# Designing a minibinder for a MazG domain protein

The target is a MazG nucleotide pyrophosphohydrolase domain-containing protein from Eubacteriales, possibly just one domain of it.

Target sequence: MEIRELVQKAHTNAREKGFWQDYDRALDLQNENNAIATRLMLIVSELSEALEALRKDDLDNFQEELADTAIRLADLSGGLGIDLEIEIIKKMEKNQNRPYKHGKQF

Starting binder, 78 residues: SLKEKIEALREEIQALADEAAEETGATETQPYAFMVGGHRVRVYGLKIDENTSPEVKQKSIEFFDAAMQKVREFLAAQ

Modelled complex:
């Protein structure tokens, strides 16, 4: 599955399930930033669940939470009209050309 | 000017949305946003919810993909 396809499928499903109605109302009023911030925090919430799964040695749930994180990020990208695939490609190309470590450990 | 070019892009994307609505006969709309060079471009297109027919859903998907392609081409030309 290409990342553009993931974005399109994740966002379409989220709209079908009514998860973007709050954003659509806010966007129509030109006041969408809180709805975006909420979605950012929901992505953080999935990562927190992944951390908790790791703490419990629940590797099946850990893998599931990573998938949930990716799906939420793809959905958010679609809702904002961001071409996530090209942004990833641009960044990967930039990273290949950077000096070893940039003087940093990571 | 960049503002005029972005408005022309918005009009192109809105025309795509209008075509999808005309092709299906569907009348309900929702806003769509696209990120273009640090600006949010807003249009109104086919609404998708749990009651949306497969035909309308497919046309909305085609609209979304075409709109993203317009944005990509616009940015590449800058």
């Amino acid at each position: 599955m290409e990342i553009r396809e993931l974005v399109q499928k994740a966002h379409t499903n989220a709209r079908e399930k009514g998860f973007w109605q709050d954003y659509d109302r806010a966007l129509d009023l030109q006041n969408e930033n809180n709805a975006i911030a909420t979605r950012l925090m929901l992505i953080v919430s999935e990562l927190s669940e992944a951390l908790e799964a790791l703490r419990k040695d629940d590797l099946d749930n850990f893998q599931e939470e990573l998938a949930d994180t990716a799906i939420r990020l793809a959905d958010l990208s679609g809702g904002l009209g961001i071409d996530l695939e090209i942004e990833i490609i641009k960044k990967m190309e930039k990273n290949q050309n950077r000096p070893y470590k940039h003087g940093k450990q990571f | 000017s960049l503002k005029e070019k972005i408005e022309a892009l918005r009009e192109e994307i809105q025309a795509l949305a209008d075509e999808a609505a005309e092709e299906t006969g569907a009348t309900e709309t929702q806003p769509y946003a696209f990120m273009v060079g640090g600006h949010r471009v807003r249009v109104y297109g086919l609404k998708i919810d749990e009651n949306t027919s497969p035909e309308v859903k497919q046309k909305s998907i085609e609209f979304f993909d075409a709109a993203m392609q317009k944005v990509r081409e616009f940015l590449a030309a800058q």

The site is mostly helical, with charged side chains around Leu27 and a loop at Gly81–Asp83. The binder meets it with two strands, a loop and its second helix.

All structures and binding changes here come from computational prediction, with nothing measured. Each variant changes the parent, the best binder so far, which stays unless replaced.

## 1. What happens with phenylalanine in place of Gln30, aspartate in place of Ile48 and tyrosine in place of Met68?

Predicted affinity is far lower, and no reliable structure emerges. Phenylalanine cannot reproduce Gln30's hydrogen bond to target Arg15, aspartate may repel target Glu16, and tyrosine may crowd the target's loop.

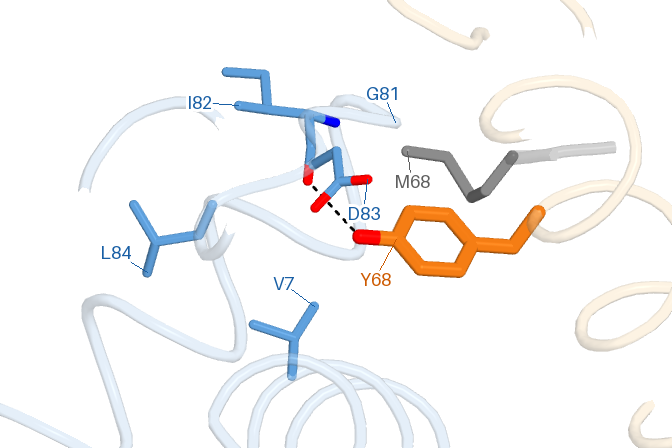
Tyrosine (orange) in place of Met68 (gray), with target residues (blue) including Gly81, Ile82 and Asp83. The close-ups each come from a single predicted structure, whose polar contacts are dashed; the description keeps to bonds found in a majority of the models.

## 2. What about threonine in place of Ala26, methionine in place of Gln30 and leucine in place of Met68?

This variant is less likely to bind, by the model, and its placement is uncertain. Ala26 has no lasting contact, so suspicion falls on losing Gln30's polar tip or Met68's flexible reach toward target Gly81–Asp83.

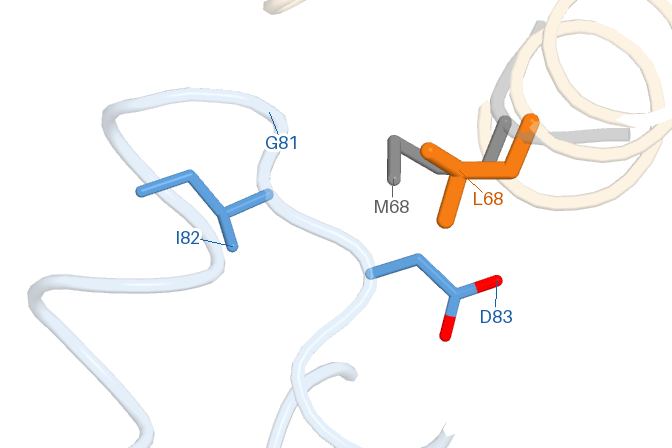
Leucine in place of Met68, with target Gly81, Ile82 and Asp83.

## 3. How does the binder fare with arginine in place of Tyr44 and lysine in place of Glu50?

The pair is expected to enhance affinity and becomes the parent. On the second strand, Arg44 turns tyrosine's hydrogen bond to target Asp28 into a salt bridge. Lys50 keeps the loop's backbone bond to target Glu16. Both plausibly suit these acidic patches.

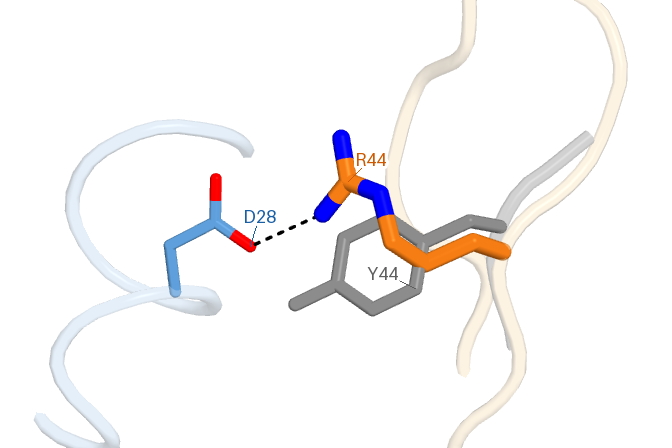
Arginine in place of Tyr44, with target Asp28.

## 4. What follows from methionine in place of Arg40, asparagine in place of Lys50, and serine in place of both Lys57 and Met68?

These changes are predicted to destabilize the complex severely, leaving no dependable structure. They remove the charges that pair Arg40 with target Glu32 and Lys57 with target Glu16, along with Met68's bulk. Any could matter.

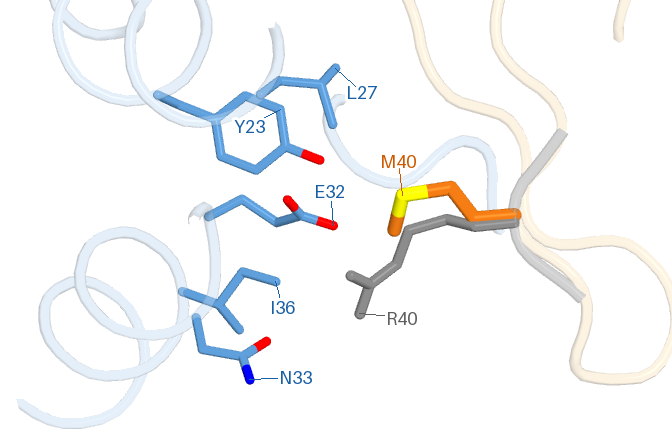
Methionine in place of Arg40, with target residues including Glu32 and Asn33.

## 5. What does tyrosine in place of Met35 do?

Predicted affinity is lower. This first-strand residue still touches target Ile82 and now leans on Leu80, but loses its backbone hydrogen bond to Gly81. The rigid ring may push the backbones out of alignment.

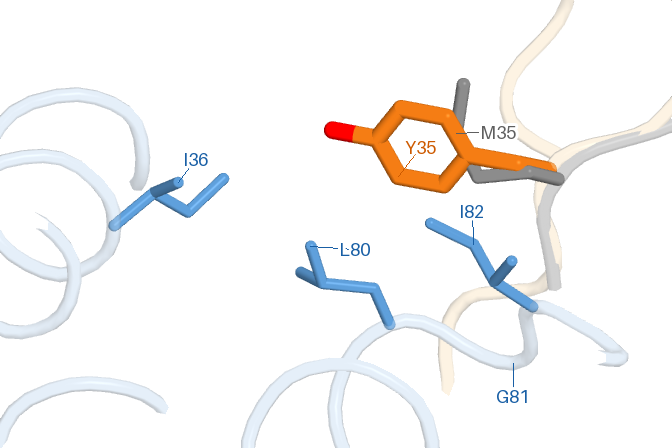
Tyrosine in place of Met35, with target Ile36, Leu80, Gly81 and Ile82.

## 6. And isoleucine in place of Ala33?

The variant scores above the parent and replaces it. Ile33 retains alanine's contact with target Leu27 and backbone bond to Gly81, while reaching Leu80, which binder Met35 now also touches. The branched side chain probably fills spare hydrophobic space.

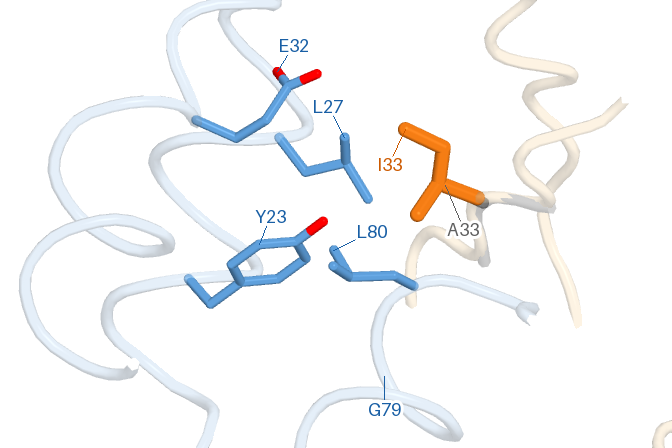
Isoleucine in place of Ala33, with target residues including Leu27 and Leu80.

## 7. What comes of lysine in place of Pro31 and tyrosine in place of Ile61?

Together they are expected to reduce affinity sharply. Lys31 loses proline's contact with target Asp24. On the second helix, Tyr61 leaves target Gln8 and hydrogen-bonds to Glu16. Binder Gln30 also releases target Arg15, suggesting a shifted fit.

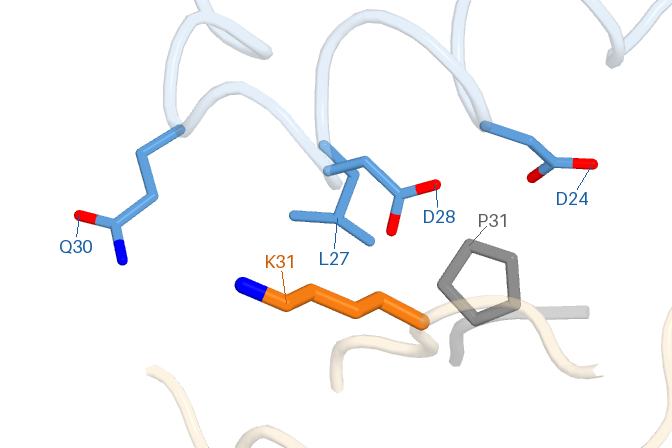
Lysine in place of Pro31, with target Asp24, Leu27, Asp28 and Gln30.

## 8. How about glutamine in place of Tyr32, alanine in place of Ile33, arginine in place of Phe64 and glutamate in place of Gln69?

This scores below the parent. Ala33 lacks isoleucine's contact with target Leu80 and bond to Gly81, and the reversal of variant 6 is a likely cause. Arg64 also gives up target Gly78, while positions 32 and 69 contribute little contact either way.

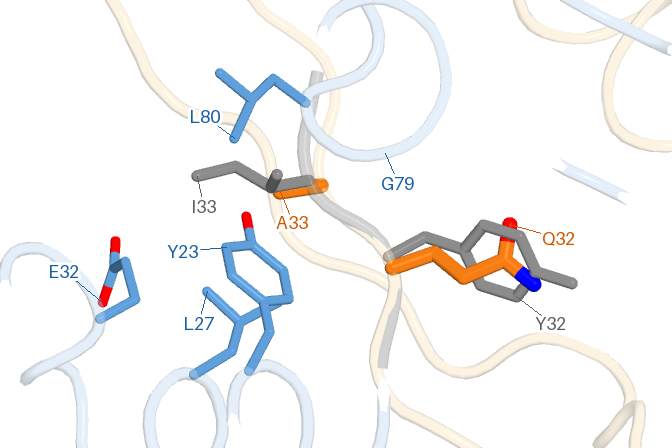
Alanine in place of Ile33 and glutamine in place of Tyr32, with target residues including Leu27 and Leu80.

## 9. What results from histidine in place of Pro31, threonine in place of Phe34, arginine in place of Asp49 and methionine in place of Lys50?

The model finds binding much less likely and cannot place the binder reliably. In the parent, Pro31 rests on target Asp24, Leu27 and Asp28, and Phe34 covers Gly81. Disturbing this strand may matter, though the loop changes could too.

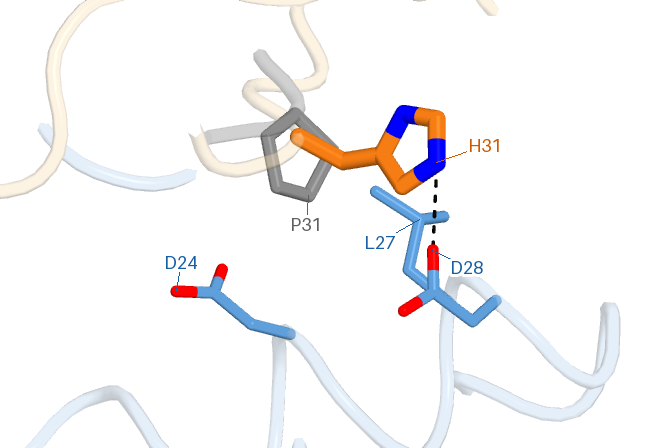
Histidine in place of Pro31, with target Asp24, Leu27 and Asp28.

## 10. What is the effect of phenylalanine in place of Arg44 and histidine in place of Arg72?

Predicted affinity is much lower, with no trustworthy structure. The arginines form salt bridges to target Asp28 and Asp83, respectively. Neither neutral phenylalanine nor shorter, mostly uncharged histidine is likely to substitute.

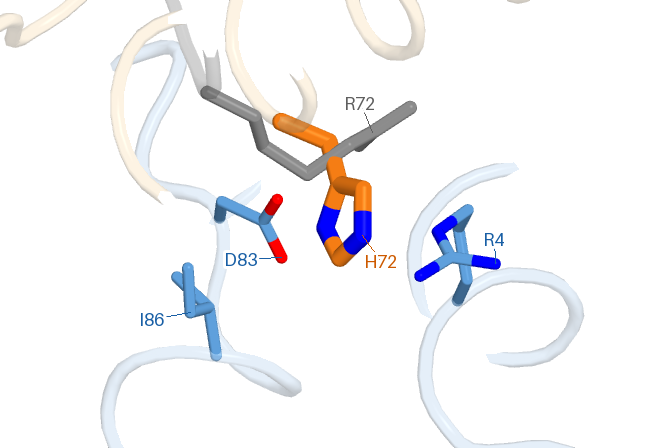
Histidine in place of Arg72, with target Arg4, Asp83 and Ile86.

## 11. Where do leucine in place of Ile6, glutamine in place of Glu11 and aspartate in place of Phe64 lead?

They are predicted to stabilize the complex and are carried forward. The contacts do not explain why: none of the new residues steadily touches the target, and Phe64's contact with target Gly78 disappears.

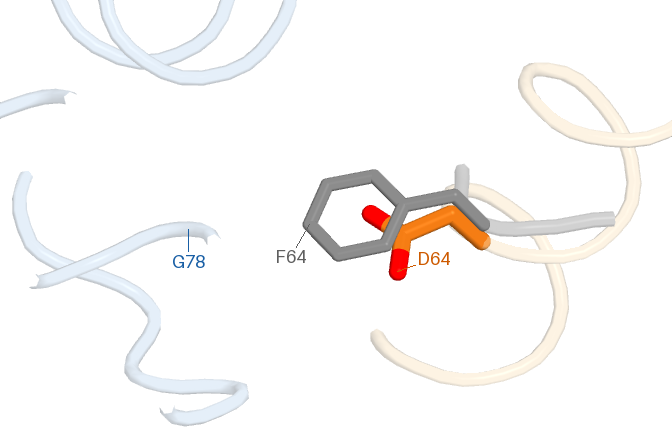
Aspartate in place of Phe64, with target Gly78.

## 12. What happens with methionine in place of Tyr32 and glutamate in place of Pro54?

The variant scores far below the parent, and its position is unresolved. Tyr32 only grazes target Leu27 and Pro54 has no regular contact, leaving the result unexplained. They may support the binder's own shape.

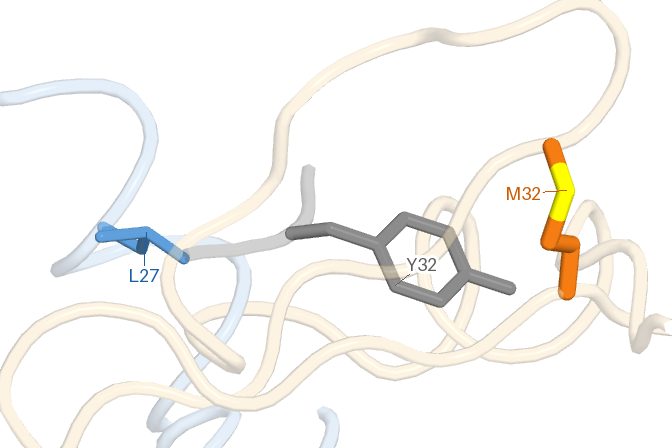
Methionine in place of Tyr32, overlaid on the parent's pose, with target Leu27.

## 13. What does lysine in place of Leu75 bring?

Predicted affinity is essentially unchanged, so the parent stays. Lys75, late in the second helix, forms a salt bridge to target Glu87 where leucine had no steady partner. Exposed bridges often gain little because water competes for the charges.

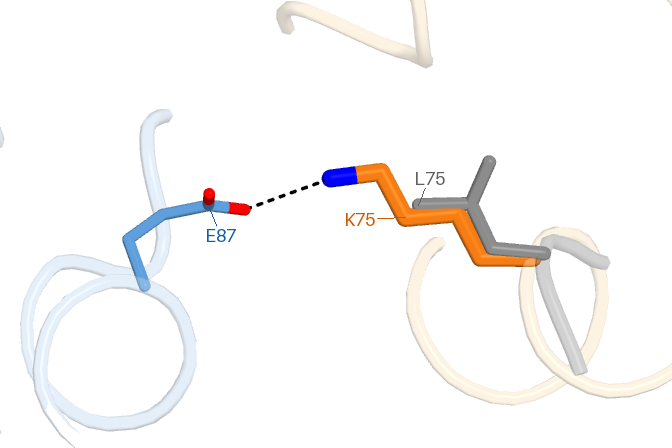
Lysine in place of Leu75, with target Glu87.

## 14. What about lysine in place of both Gln30 and Tyr32?

The pair is expected to reduce affinity. Lys30 trades a hydrogen bond with target Arg15 for likely repulsion. Lys32 bonds to the backbone of target Gly78, but neighboring Ile33 loses its bond to Gly81.

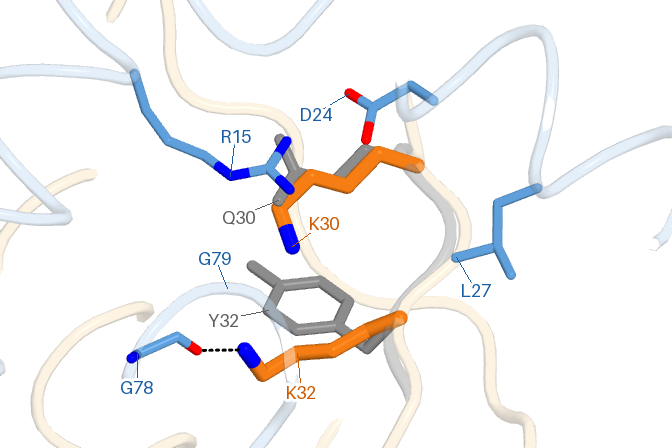
Lysine in place of Gln30 and Tyr32, with target residues including Arg15, Leu27 and Gly78.

## 15. How do asparagine in place of Met35, lysine in place of Arg44, serine in place of Met68 and glutamate in place of Arg72 fare?

Binding is far less likely, by the model. Asn35 and Ser68 surrender the methionines' packing on and beside the target's loop. Lys44, though positive, misses target Asp28. Glu72 pairs with target Arg4 but faces the like charge of Asp83. The losses probably compound.

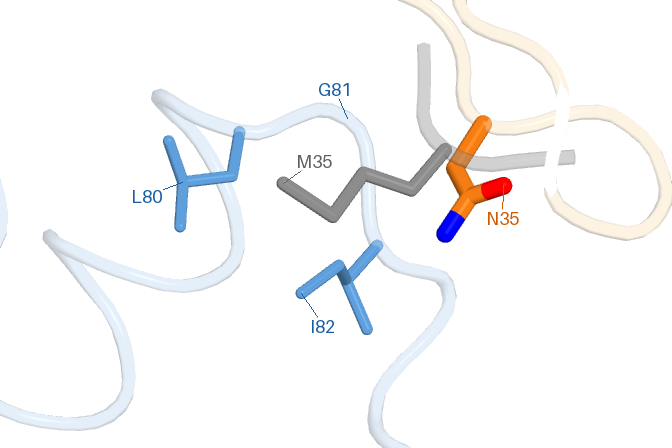
Asparagine in place of Met35, with target Leu80, Gly81 and Ile82.

## 16. What follows from valine in place of Thr24, asparagine in place of Asp49, tyrosine in place of Ser60 and lysine in place of Leu75?

Predicted affinity is higher, and all four are kept. Tyr60 reaches target Thr12, unlike serine, and binder Ile61, Asp64 and Asp65 gain hydrogen bonds to target Gln8. Asn49 removes a negative charge near target Glu16, while Val24 stays clear of the interface. Lys75 bridges to target Glu87, near like-charged Lys90. It makes little difference alone in variant 13, so the other changes probably contribute.

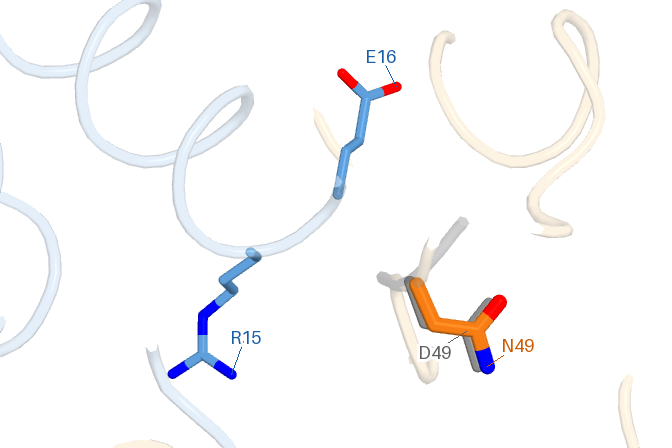
Asparagine in place of Asp49, with target Arg15 and Glu16.

## What does this target want from a binder?

Variant 16 is the best design, accumulating the changes from variants 3, 6, 11 and 16. It scores far above the start, with a confidently predicted interface.

Final binder: SLKEKLEALRQEIQALADEAAEEVGATETQPYIFMVGGHRVRVRGLKINKNTSPEVKQKYIEFDDAAMQKVREFKAAQ

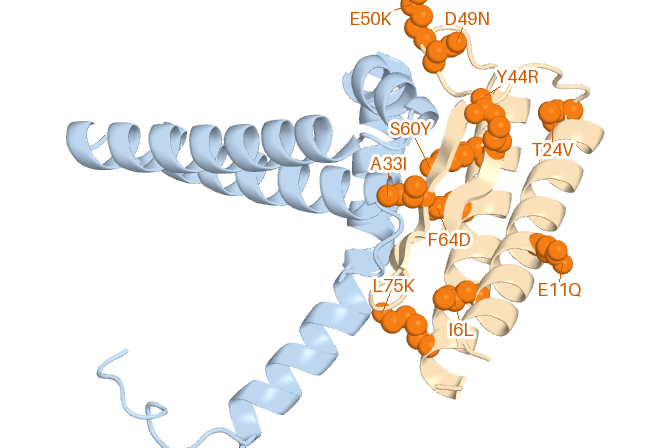
The final complex, target pale blue and binder pale orange, with side chains that differ from the start as orange spheres.

The predictions favor a hydrophobic first strand, with Ile33 and Met35 covering target Leu27, Leu80 and Ile82 and bonding to the backbone at Leu80–Gly81. These two positions have the clearest support, from single changes. Binder Pro31, Phe34 and Met68 extend that packing.

Around it, grouped changes favor long, positive side chains: Arg40 and Arg42 for target Glu32, Arg44 for Asp28, Lys57 for Glu16 and Arg72 for Asp83. The second helix appears to benefit from Tyr60 against target Thr12 and from Asp64 and Asp65 hydrogen-bonding to Gln8.

The predictions disfavor tyrosine at binder position 35 and, less certainly, lysine facing target Arg15, loss of the salt-bridging arginines, and replacement of binder Gln30, Pro31, Tyr32 or Met68. An added peripheral salt bridge alone need not raise predicted affinity.